Q: The target is a bacterial nucleotidyltransferase domain-containing protein: MFGLERGDIDAIVEILRRHREIEKALIFGSRAKGSFKNGSDVDIALEGNAVTDGIASHVGSLLNDETMMPYKFDVLNFNTITNPDLVDHIHRVGIVFYERV

The starting antibody Fv, numbered sequentially along each chain (H: heavy, L: light), is: VH: EVQLQESGPSLVKPSQTLSLTCSVTGDSIYSPDASWIRKFPGNKLEYMGYILSPEVIAYHPSLKSRISITRDTSKNQYYLQLNSVTTEDTATYYCASLAYEVWGAGTTVTVSS VL: DIVLTQSPATLSVTPGDSVSLSCRASQSINGYLHWYQQKSHESPRLLIKYATQRLSGIPSRFSGSGSGTDFTLSINSVETEDFGMYFCQQDKSEITTFGGGTKLEIK

Predicted complex (target, then binder):
């Protein structure tokens, strides 16, 4: 799924659920489109009224520095994206893989 | 703390559809994800499939033609349907969270005439 | 299809003994290997994730080692509550698989 191992998906979800502010998470970019290469970044957008840039940065640090996963993660706070083309891209191709109830 | 509990029939006839429900209770901050696993007589475990979202679902290849895993987030419930059952589907069925740290108690289903 | 082969199928020991349980994968699973304990009439309990990471609340006498294809669960000084079934699981593939289990029983 997304060119990731199942254990990678499990590790990502475990980190996301530690943060109550995160209501949804989407994979976007090449891994959502299926056009990725082995070295492609893992692009994640976080949604939630209480999500801050600090939370997105902390999640990014955990994923990049505190797991055994070989990927580079790029974690964005959807609330603060100003580029309308990026917002449109995420809406068109983003795949929800985490949703808090 | 989060708890998972399976429910459904304990006896199903061959060729019918097995339908099970996994109910999630406790702290509502838990992500609505679930896996279904079954344990056959003789202690063999088989992973059946999982759901992360309506767009992210995966099934064991041997079951893909007759399995369906769905969810209802408004009820905090996950569902397993297994069509065209045979006696070989007799097992204890578990739901579990994605990281497998929380499991339900299991429900034993016998497929018999 | 990644096959996990656990050995021995049954291991009979006296409390206080130290034991090692083997799990071998049919192809490399890197470190995507997890260990479970299941006692009679209970649900499986996750002990070790990613080959070596003991979960909180799991006694320090449990440890995991290995990578690639050969993995070991070690129990230092078995206690009476440790008897039961032990399973390994891989999640390198999208659909995970389990080993056939090792029964740890009192001698």
């Amino acid at each position: 799924m997304f060119g990731l191992e199942r254990g990678d998906i499990d590790a990502i979800v475990e980190i996301l659920r530690r943060h109550r502010e995160i209501e949804k998470a989407l994979i976007f970019g090449s891994r959502a489109k299926g056009s990725f290469k082995n070295g492609s970044d893992v692009d994640i957008a976080l949604e939630g009224n209480a999500v801050t840039d600090g939370i997105a940065s902390h999640v990014g640090s955990l994923l990049n520095d505190e797991t055994m996963m070989p990927y580079k993660f790029d974690v964005l706070n959807f609330n603060t994206i100003t580029n309308p083309d990026l917002v449109d891209h995420i809406h068109r191709v983003g795949i929800v893989f985490y949703e808090r109830v | 703390e989060v708890q998972l509990q399976e429910s459904g029939p304990s006896l199903v006839k061959p060729s019918q559809t097995l339908s099970l429900t996994c109910s999630v209770t406790g702290d509502s901050i838990y992500s609505p994800d679930a896996s279904w696993i079954r344990k056959f007589p003789g202690n063999k475990l088989e992973y059946m499939g999982y759901i992360l979202s309506p767009e992210v679902i995966a099934y064991h290849p041997s079951l893909k033609s007759r399995i369906s895993i769905t969810r209802d987030t408004s009820k905090n419930q996950y569902y397993l349907q297994l069509n065209s059952v045979t006696t070989e589907d007799t097992a204890t069925y578990y739901c579990a969270s994605l990281a497998y740290e929380v499991w339900g108690a299991g429900t034993t289903v016998t497929v018999s005439s | 299809d990644i096959v996990l082969t656990q050995s021995p199928a049954t291991l009979s020991v006296t409390p206080g003994d130290s034991v090692s349980l083997s799990c071998r994968a049919s192809q490399s699973i890197n470190g995507y290997l997890h260990w479970y304990q299941q006692k009679s009439h209970e649900s499986p309990r996750l002990l070790i994730k990613y080959a070596t990471q003991r979960l909180s609340g799991i006694p320090s006498r449990f440890s995991g080692s290995g990578s690639g294809t050969d993995f070991t669960l070690s129990i230092n000084s078995v206690e009476t509550e440790d008897f039961g079934m032990y399973f390994c699981q891989q999640d390198k593939s999208e659909i995970t698989t389990f080993g056939g289990g090792t029964k740890l029983e009192i001698k």

A: All structures and binding effects discussed here are computed predictions, not measurements.

Q: In the first trial, what's H:Y50E/L:S93A likely to do to binding?

A: Likely diminish it, so the starting design stays as the baseline. H:Tyr50 rests against target Arg6, which L:Ser93 only grazes. The variant cannot be placed reliably on the target, so its contacts are unknown and neither replacement can be singled out.

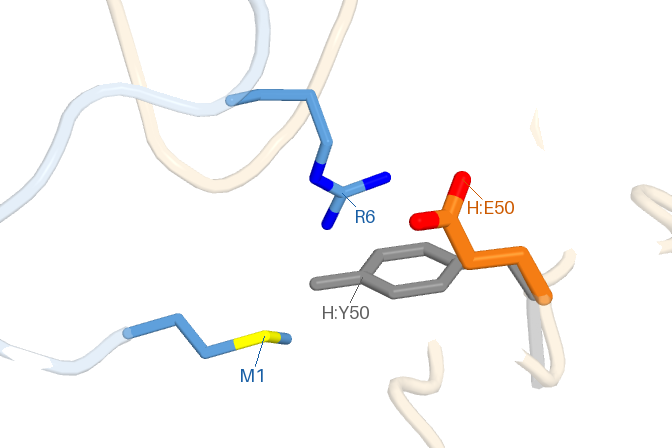
H:Y50E is shown near target Met1 and Arg6, with the old side chain gray, the new one orange and target residues blue. In every panel, a dashed line is a polar contact in that particular model; the text follows the consensus of the predictions, so the two can differ.

Q: I only have budget for variants that improve binding. Does L:Y50Q qualify?

A: It qualifies; predicted binding goes up, and this becomes the baseline. L:Tyr50 hydrogen-bonds to the backbone of target Gly7, whereas glutamine makes no lasting contact. The contacts don't explain the gain.

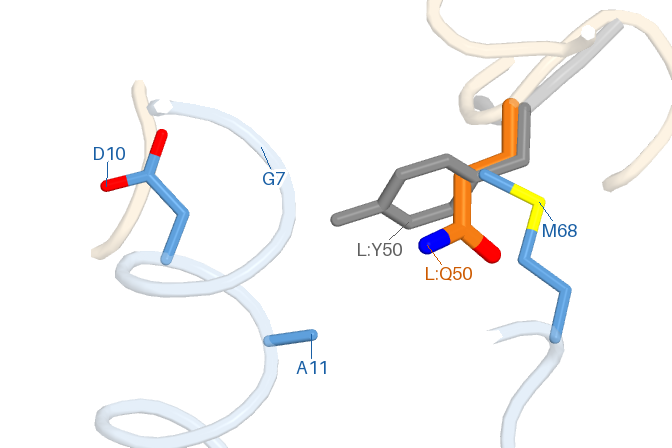
L:Y50Q is shown with target Gly7, Asp10, Ala11 and Met68.

Q: Does H:A99L/L:D91I strengthen how the binder holds onto the target?

A: Yes, modelled binding strengthens, and both replacements carry forward. H:Ala99 touches only target Asp10, while leucine also reaches Glu14 and Arg17 along the same helix. L:Ile91 keeps the backbone hydrogen bond to target Gly7, gives up contact with Arg6 and removes a negative charge beside Asp10. Fuller packing and less repulsion may both contribute.

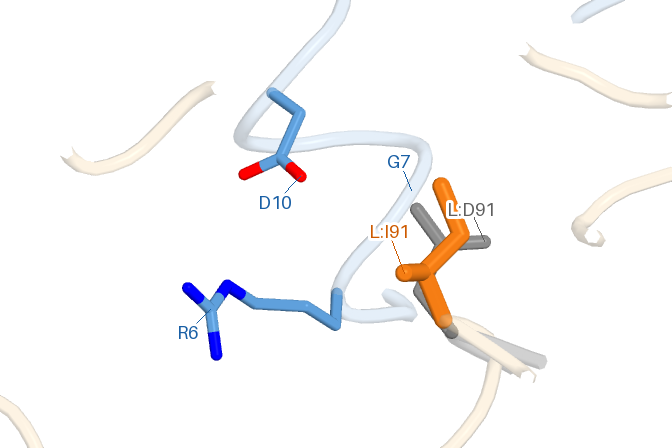
L:D91I is shown with target Arg6, Gly7 and Asp10.

Q: If H:Y30N/H:L52I/H:L99H were adopted, would it be worth keeping?

A: No, predicted binding declines sharply. H:Tyr30 lies against target Arg17, which asparagine only brushes. H:His99 hydrogen-bonds to target Asp10 and meets Val13, but loses leucine's contacts with Glu14 and Arg17. H:Ile52 fits more closely against target Phe97, perhaps too little to offset the looser packing around Arg17.

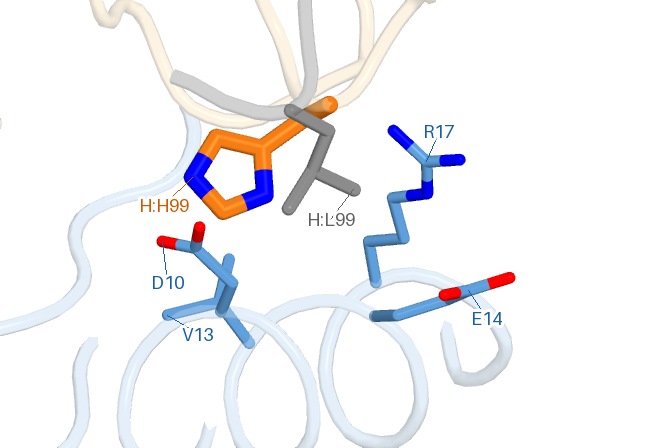
H:L99H is shown with target Asp10, Val13, Glu14 and Arg17.

Q: Suppose someone swaps in H:E55P/H:V56M/L:K92W. Is that an upgrade?

A: No, a predicted downgrade. H:Met56 gains packing with target Met1 and Phe97, but H:Pro55 loses contact with Ile95, and L:Trp92 cannot form lysine's salt bridge to Glu5. The hydrogen bond from H:Ser53 to target Val96 and the salt bridge from H:Arg71 to Glu99 also go, possibly because proline reshapes the loop facing that strand.

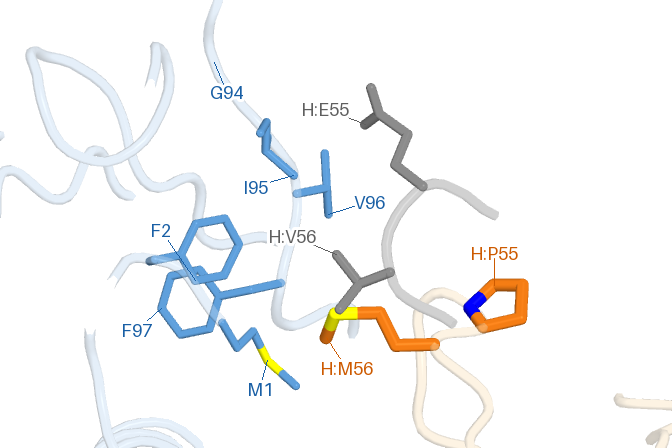
H:V56M/H:E55P is shown with target Met1, Phe2, Ile95, Val96 and Phe97.

Q: What's H:L99G/L:K49Y likely to do to binding?

A: It is expected to diminish it. With no side chain, H:Gly99 merely skims target Asp10, Glu14 and Arg17, and L:Tyr49 loses lysine's salt bridge to Glu14. H:Asp33 gains a salt bridge to target Arg17 as H:Tyr30 loses contact there, apparently without making up for the reduced grip on the helix.

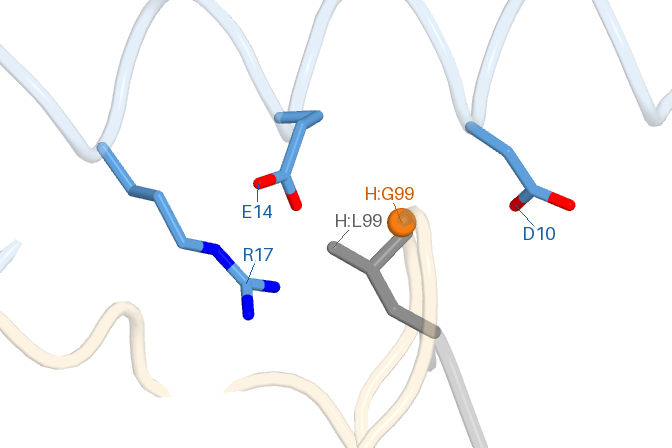
H:L99G is shown with target Asp10, Glu14 and Arg17.

Q: Does L:S93T earn a place in a budget reserved for better binders?

A: It doesn't; computed binding is flat, and the baseline stays. Serine and threonine are both small and polar, and either only grazes target Arg6, which suggests a peripheral position.

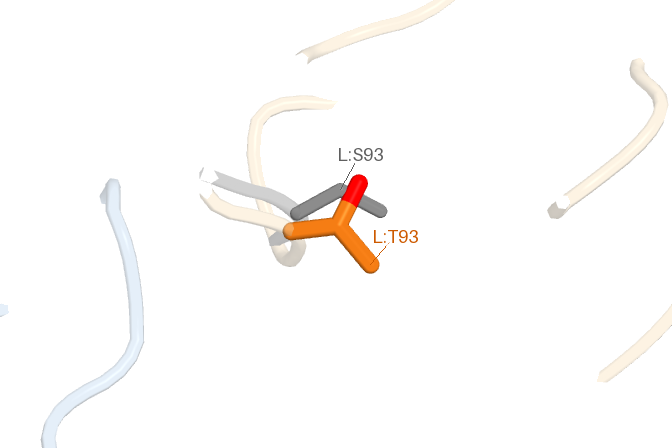
L:S93T is shown with no target residue close enough to draw.

Q: Does H:L99R/L:Y32N tighten the hold on the target?

A: No, predicted binding gets much weaker. In the baseline, H:Leu99 lies along the target helix, while L:Tyr32 covers target Glu5 and Gly7 and hydrogen-bonds to Asp8. Disturbing both patches could be costly, but the variant has no dependable modelled arrangement to confirm that.

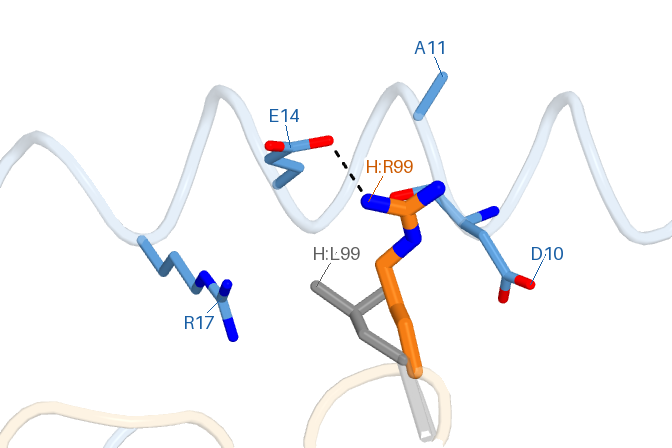
H:L99R is shown with target Asp10, Ala11, Glu14 and Arg17.

Q: Would H:E55V/L:Y32Q be worth keeping for binding purposes?

A: No, modelled binding declines. H:Val55 has only a glancing contact with target Ile95, where glutamate packs. L:Gln32 hydrogen-bonds to target Glu5 and Asp8 but lacks the ring's packing against Glu5 and Gly7, and L:Lys49 loses its salt bridge to Glu14. Hydrogen bonds alone may not substitute for an aromatic surface.

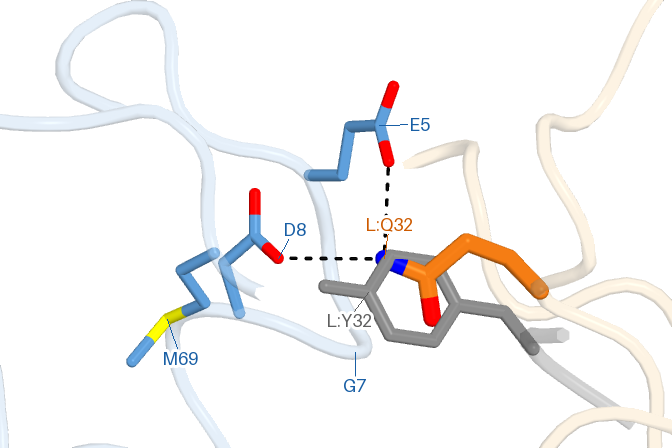
L:Y32Q is shown with target Glu5, Gly7, Asp8 and Met69.

Q: Would swapping in H:Y30Q/L:Q50Y be an upgrade?

A: Yes, a predicted upgrade, and the new baseline. H:Gln30 gives up packing against target Arg17 and just brushes Val101. The restored L:Tyr50 sits against target Gly7 and hydrogen-bonds to the backbones of Gly7 and Ala11. Those bonds may help, but removing this tyrosine is favorable in the starting design, so either its value depends on context or H:Gln30 supplies the gain.

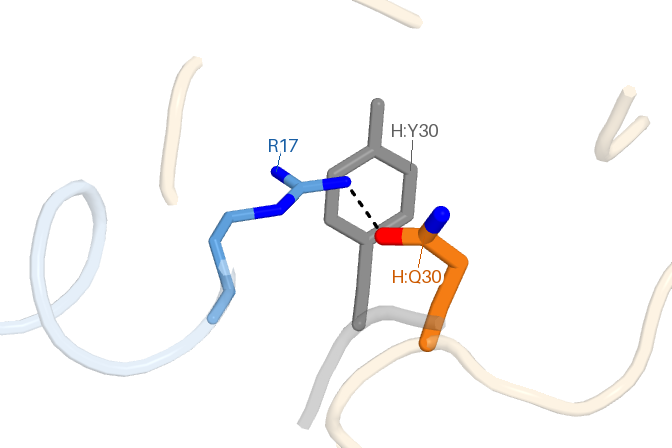
H:Y30Q is shown with target Arg17.

Q: What's the likely effect of H:L52M/H:E55L/L:Y50K?

A: A large drop in predicted binding. H:Met52 gains packing with target Ile9, but H:Leu55 loses the hydrogen bond to the Val96 backbone, and L:Lys50 loses those to Gly7 and Ala11. H:Tyr50 and H:Tyr100 also let go of target Arg6. The lost contacts plausibly outweigh the new one.

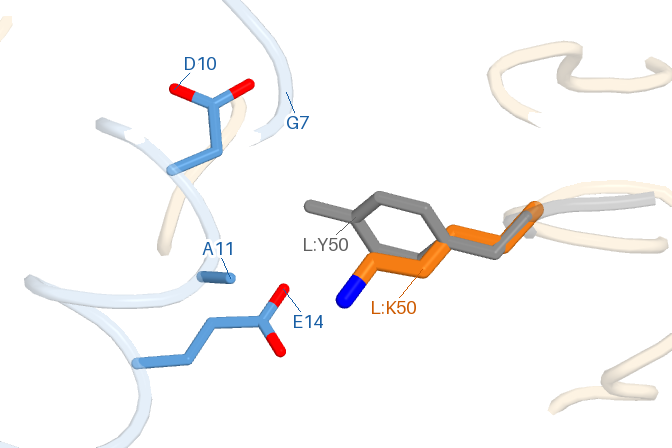
L:Y50K is shown with target Gly7, Asp10, Ala11 and Glu14.

Q: If I can only pay for improved binding, does H:Y50R/H:V56Y/H:L99F qualify?

A: It qualifies; computed binding goes up, and all three join the baseline. H:Arg50 keeps tyrosine's contact with target Arg6, despite their like charges, and adds a salt bridge to Asp10. H:Tyr56 covers target Met1, Phe2 and Phe97, as valine does. H:Phe99 trades leucine's contacts with target Asp10 and Glu14 for Arg17, Tyr98 and Arg100, and its backbone hydrogen-bonds to Arg17. The charge pair and broader aromatic surfaces are plausible contributors, though this trial doesn't separate them.

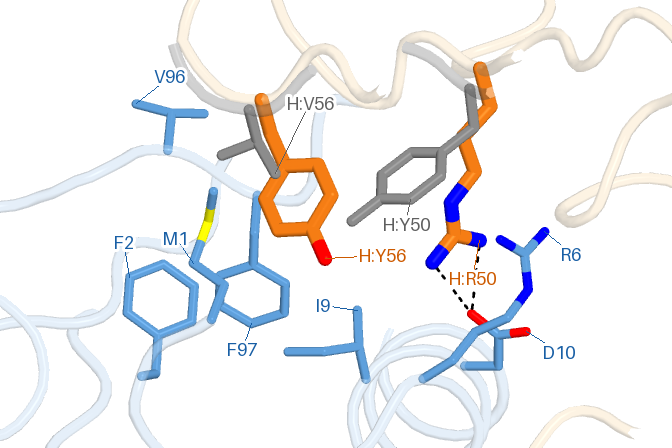
H:V56Y/H:Y50R is shown with target Met1, Phe2, Arg6, Asp10 and Phe97.

Q: Does L:S93Q strengthen the binder's hold?

A: No, predicted binding stays roughly where it is, so serine remains. The longer glutamine still only skims target Arg6, much as threonine does.

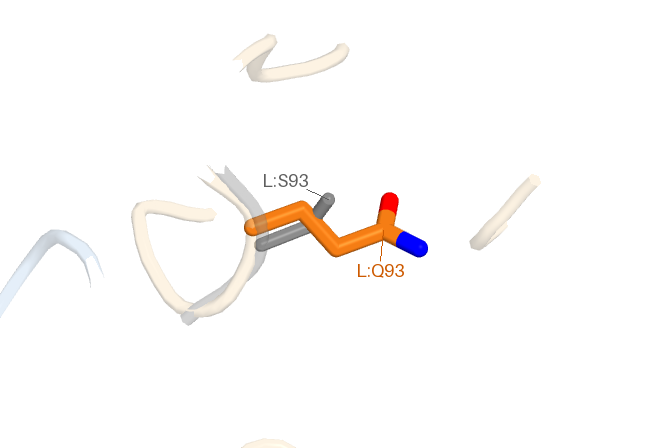
L:S93Q is shown without target residues, none being near enough to draw.

Q: If H:L98F/H:F99L/L:Y32T were adopted, would it be worth keeping?

A: No, modelled binding falls steeply. H:Leu98 nestles against target Asp10 and Val13, whereas phenylalanine there meets Arg6 instead. H:Leu99 touches target Val13 and keeps the backbone bond to Arg17, but loses the packing with Arg17, Tyr98 and Arg100. L:Thr32, probably too short, makes no stable contact. Salt bridges to target Glu14 and Arg17 disappear too, so the damage seems widely spread.

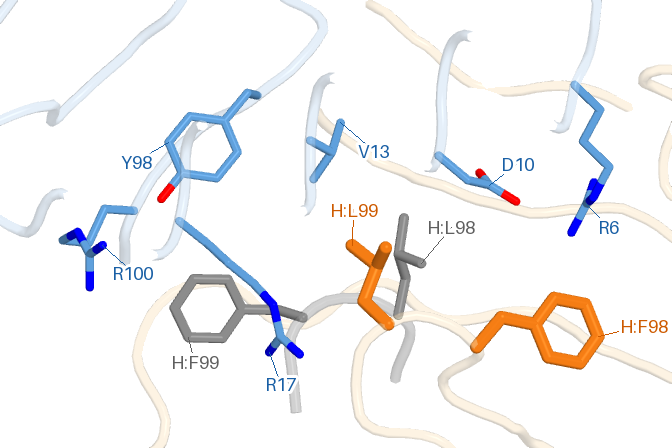
H:F99L/H:L98F is shown with target Arg6, Asp10, Val13, Arg17, Tyr98 and Arg100.

Q: Suppose H:Y56L/L:Y50K goes in. Is that an upgrade?

A: No, a large predicted downgrade. H:Leu56 touches the same target residues as tyrosine: Met1, Phe2 and Phe97. L:Lys50 loses both packing and hydrogen bonds at target Gly7 and Ala11. Both trials containing this lysine fare badly, making it the likelier cause, though neither isolates it and glutamine is tolerated there in the starting design.

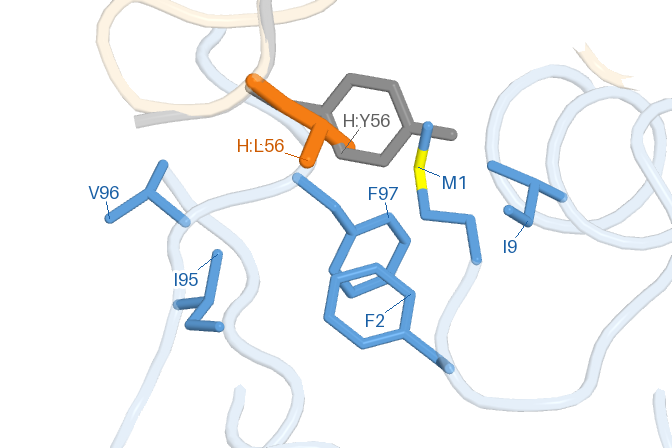
H:Y56L is shown with target Met1, Phe2, Ile9 and Phe97.

Q: What's H:S53F/L:S93E likely to do to binding?

A: It is predicted to diminish it greatly. H:Ser53 hydrogen-bonds to the backbone of target Val96, while phenylalanine loses that bond and leans on Glu99 and Val101. H:Glu55 also loses its bond to target Val96, and H:Tyr56 its contact with Phe2, suggesting that the bulky ring displaces the loop. L:Glu93 still only grazes target Arg6, though an effect of its charge can't be excluded.

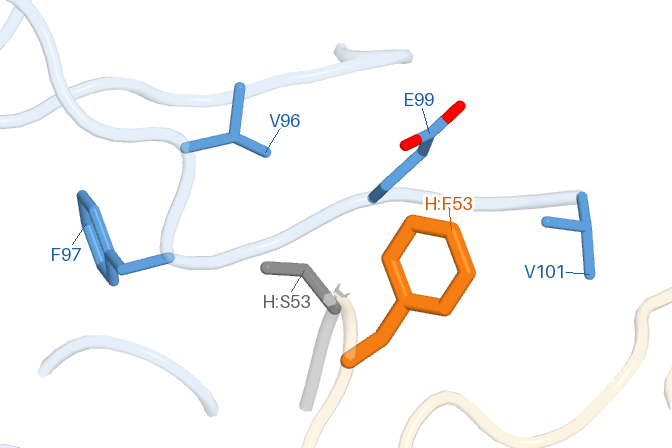
H:S53F is shown with target Val96, Phe97, Glu99 and Val101.

Q: Which design comes out best overall?

A: The one carrying H:Y30Q/H:Y50R/H:V56Y/H:A99F/L:D91I, with L:Tyr50 restored. It is predicted to bind far better than the start, and its interface is modelled with confidence.

Its sequence is: VH: EVQLQESGPSLVKPSQTLSLTCSVTGDSIQSPDASWIRKFPGNKLEYMGRILSPEYIAYHPSLKSRISITRDTSKNQYYLQLNSVTTEDTATYYCASLFYEVWGAGTTVTVSS VL: DIVLTQSPATLSVTPGDSVSLSCRASQSINGYLHWYQQKSHESPRLLIKYATQRLSGIPSRFSGSGSGTDFTLSINSVETEDFGMYFCQQIKSEITTFGGGTKLEIK

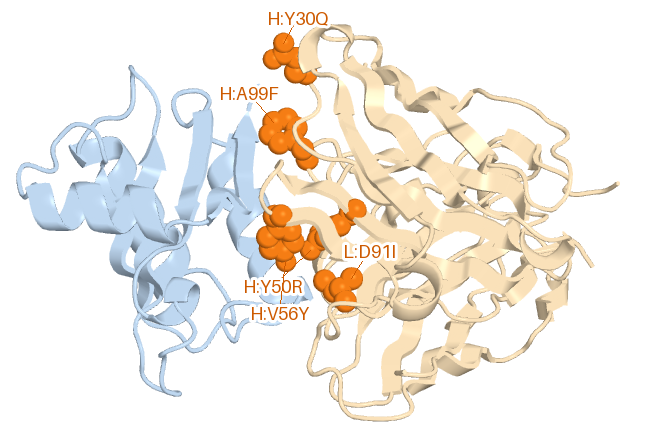
The final complex is shown with the target pale blue, the binder pale orange and side chains that differ from the start as orange spheres.

Q: What does this target want from a binder?

A: Most replacements come in groups, so individual preferences are inferences. Along the target helix, the predictions favor complementary charges beside hydrophobic packing. H:Arg50 pairs with target Asp10, L:Lys49 with Glu14 and H:Glu101 with Arg17. H:Leu98 covers target Asp10 and Val13, and a large nonpolar H:Phe99 reaches Arg17, Tyr98 and Arg100.

Near the start of that helix, they favor rings that both pack and hydrogen-bond, L:Tyr32 and, in the final setting, L:Tyr50. Beside these sit an uncharged L:Ile91 and a positive L:Lys92 facing target Glu5. At the target strand, they favor small H:Ser53 and polar H:Glu55 bonding to the Val96 backbone, H:Arg71 pairing with Glu99, and H:Tyr56 covering the hydrophobic patch of Met1, Phe2 and Phe97.

The predictions disfavor designs that shrink L:Tyr32, put lysine in place of L:Tyr50, enlarge H:Ser53 or H:Leu98, make H:Glu55 nonpolar, or place glycine, histidine or arginine at H:99. They suggest little to gain from changing L:Ser93.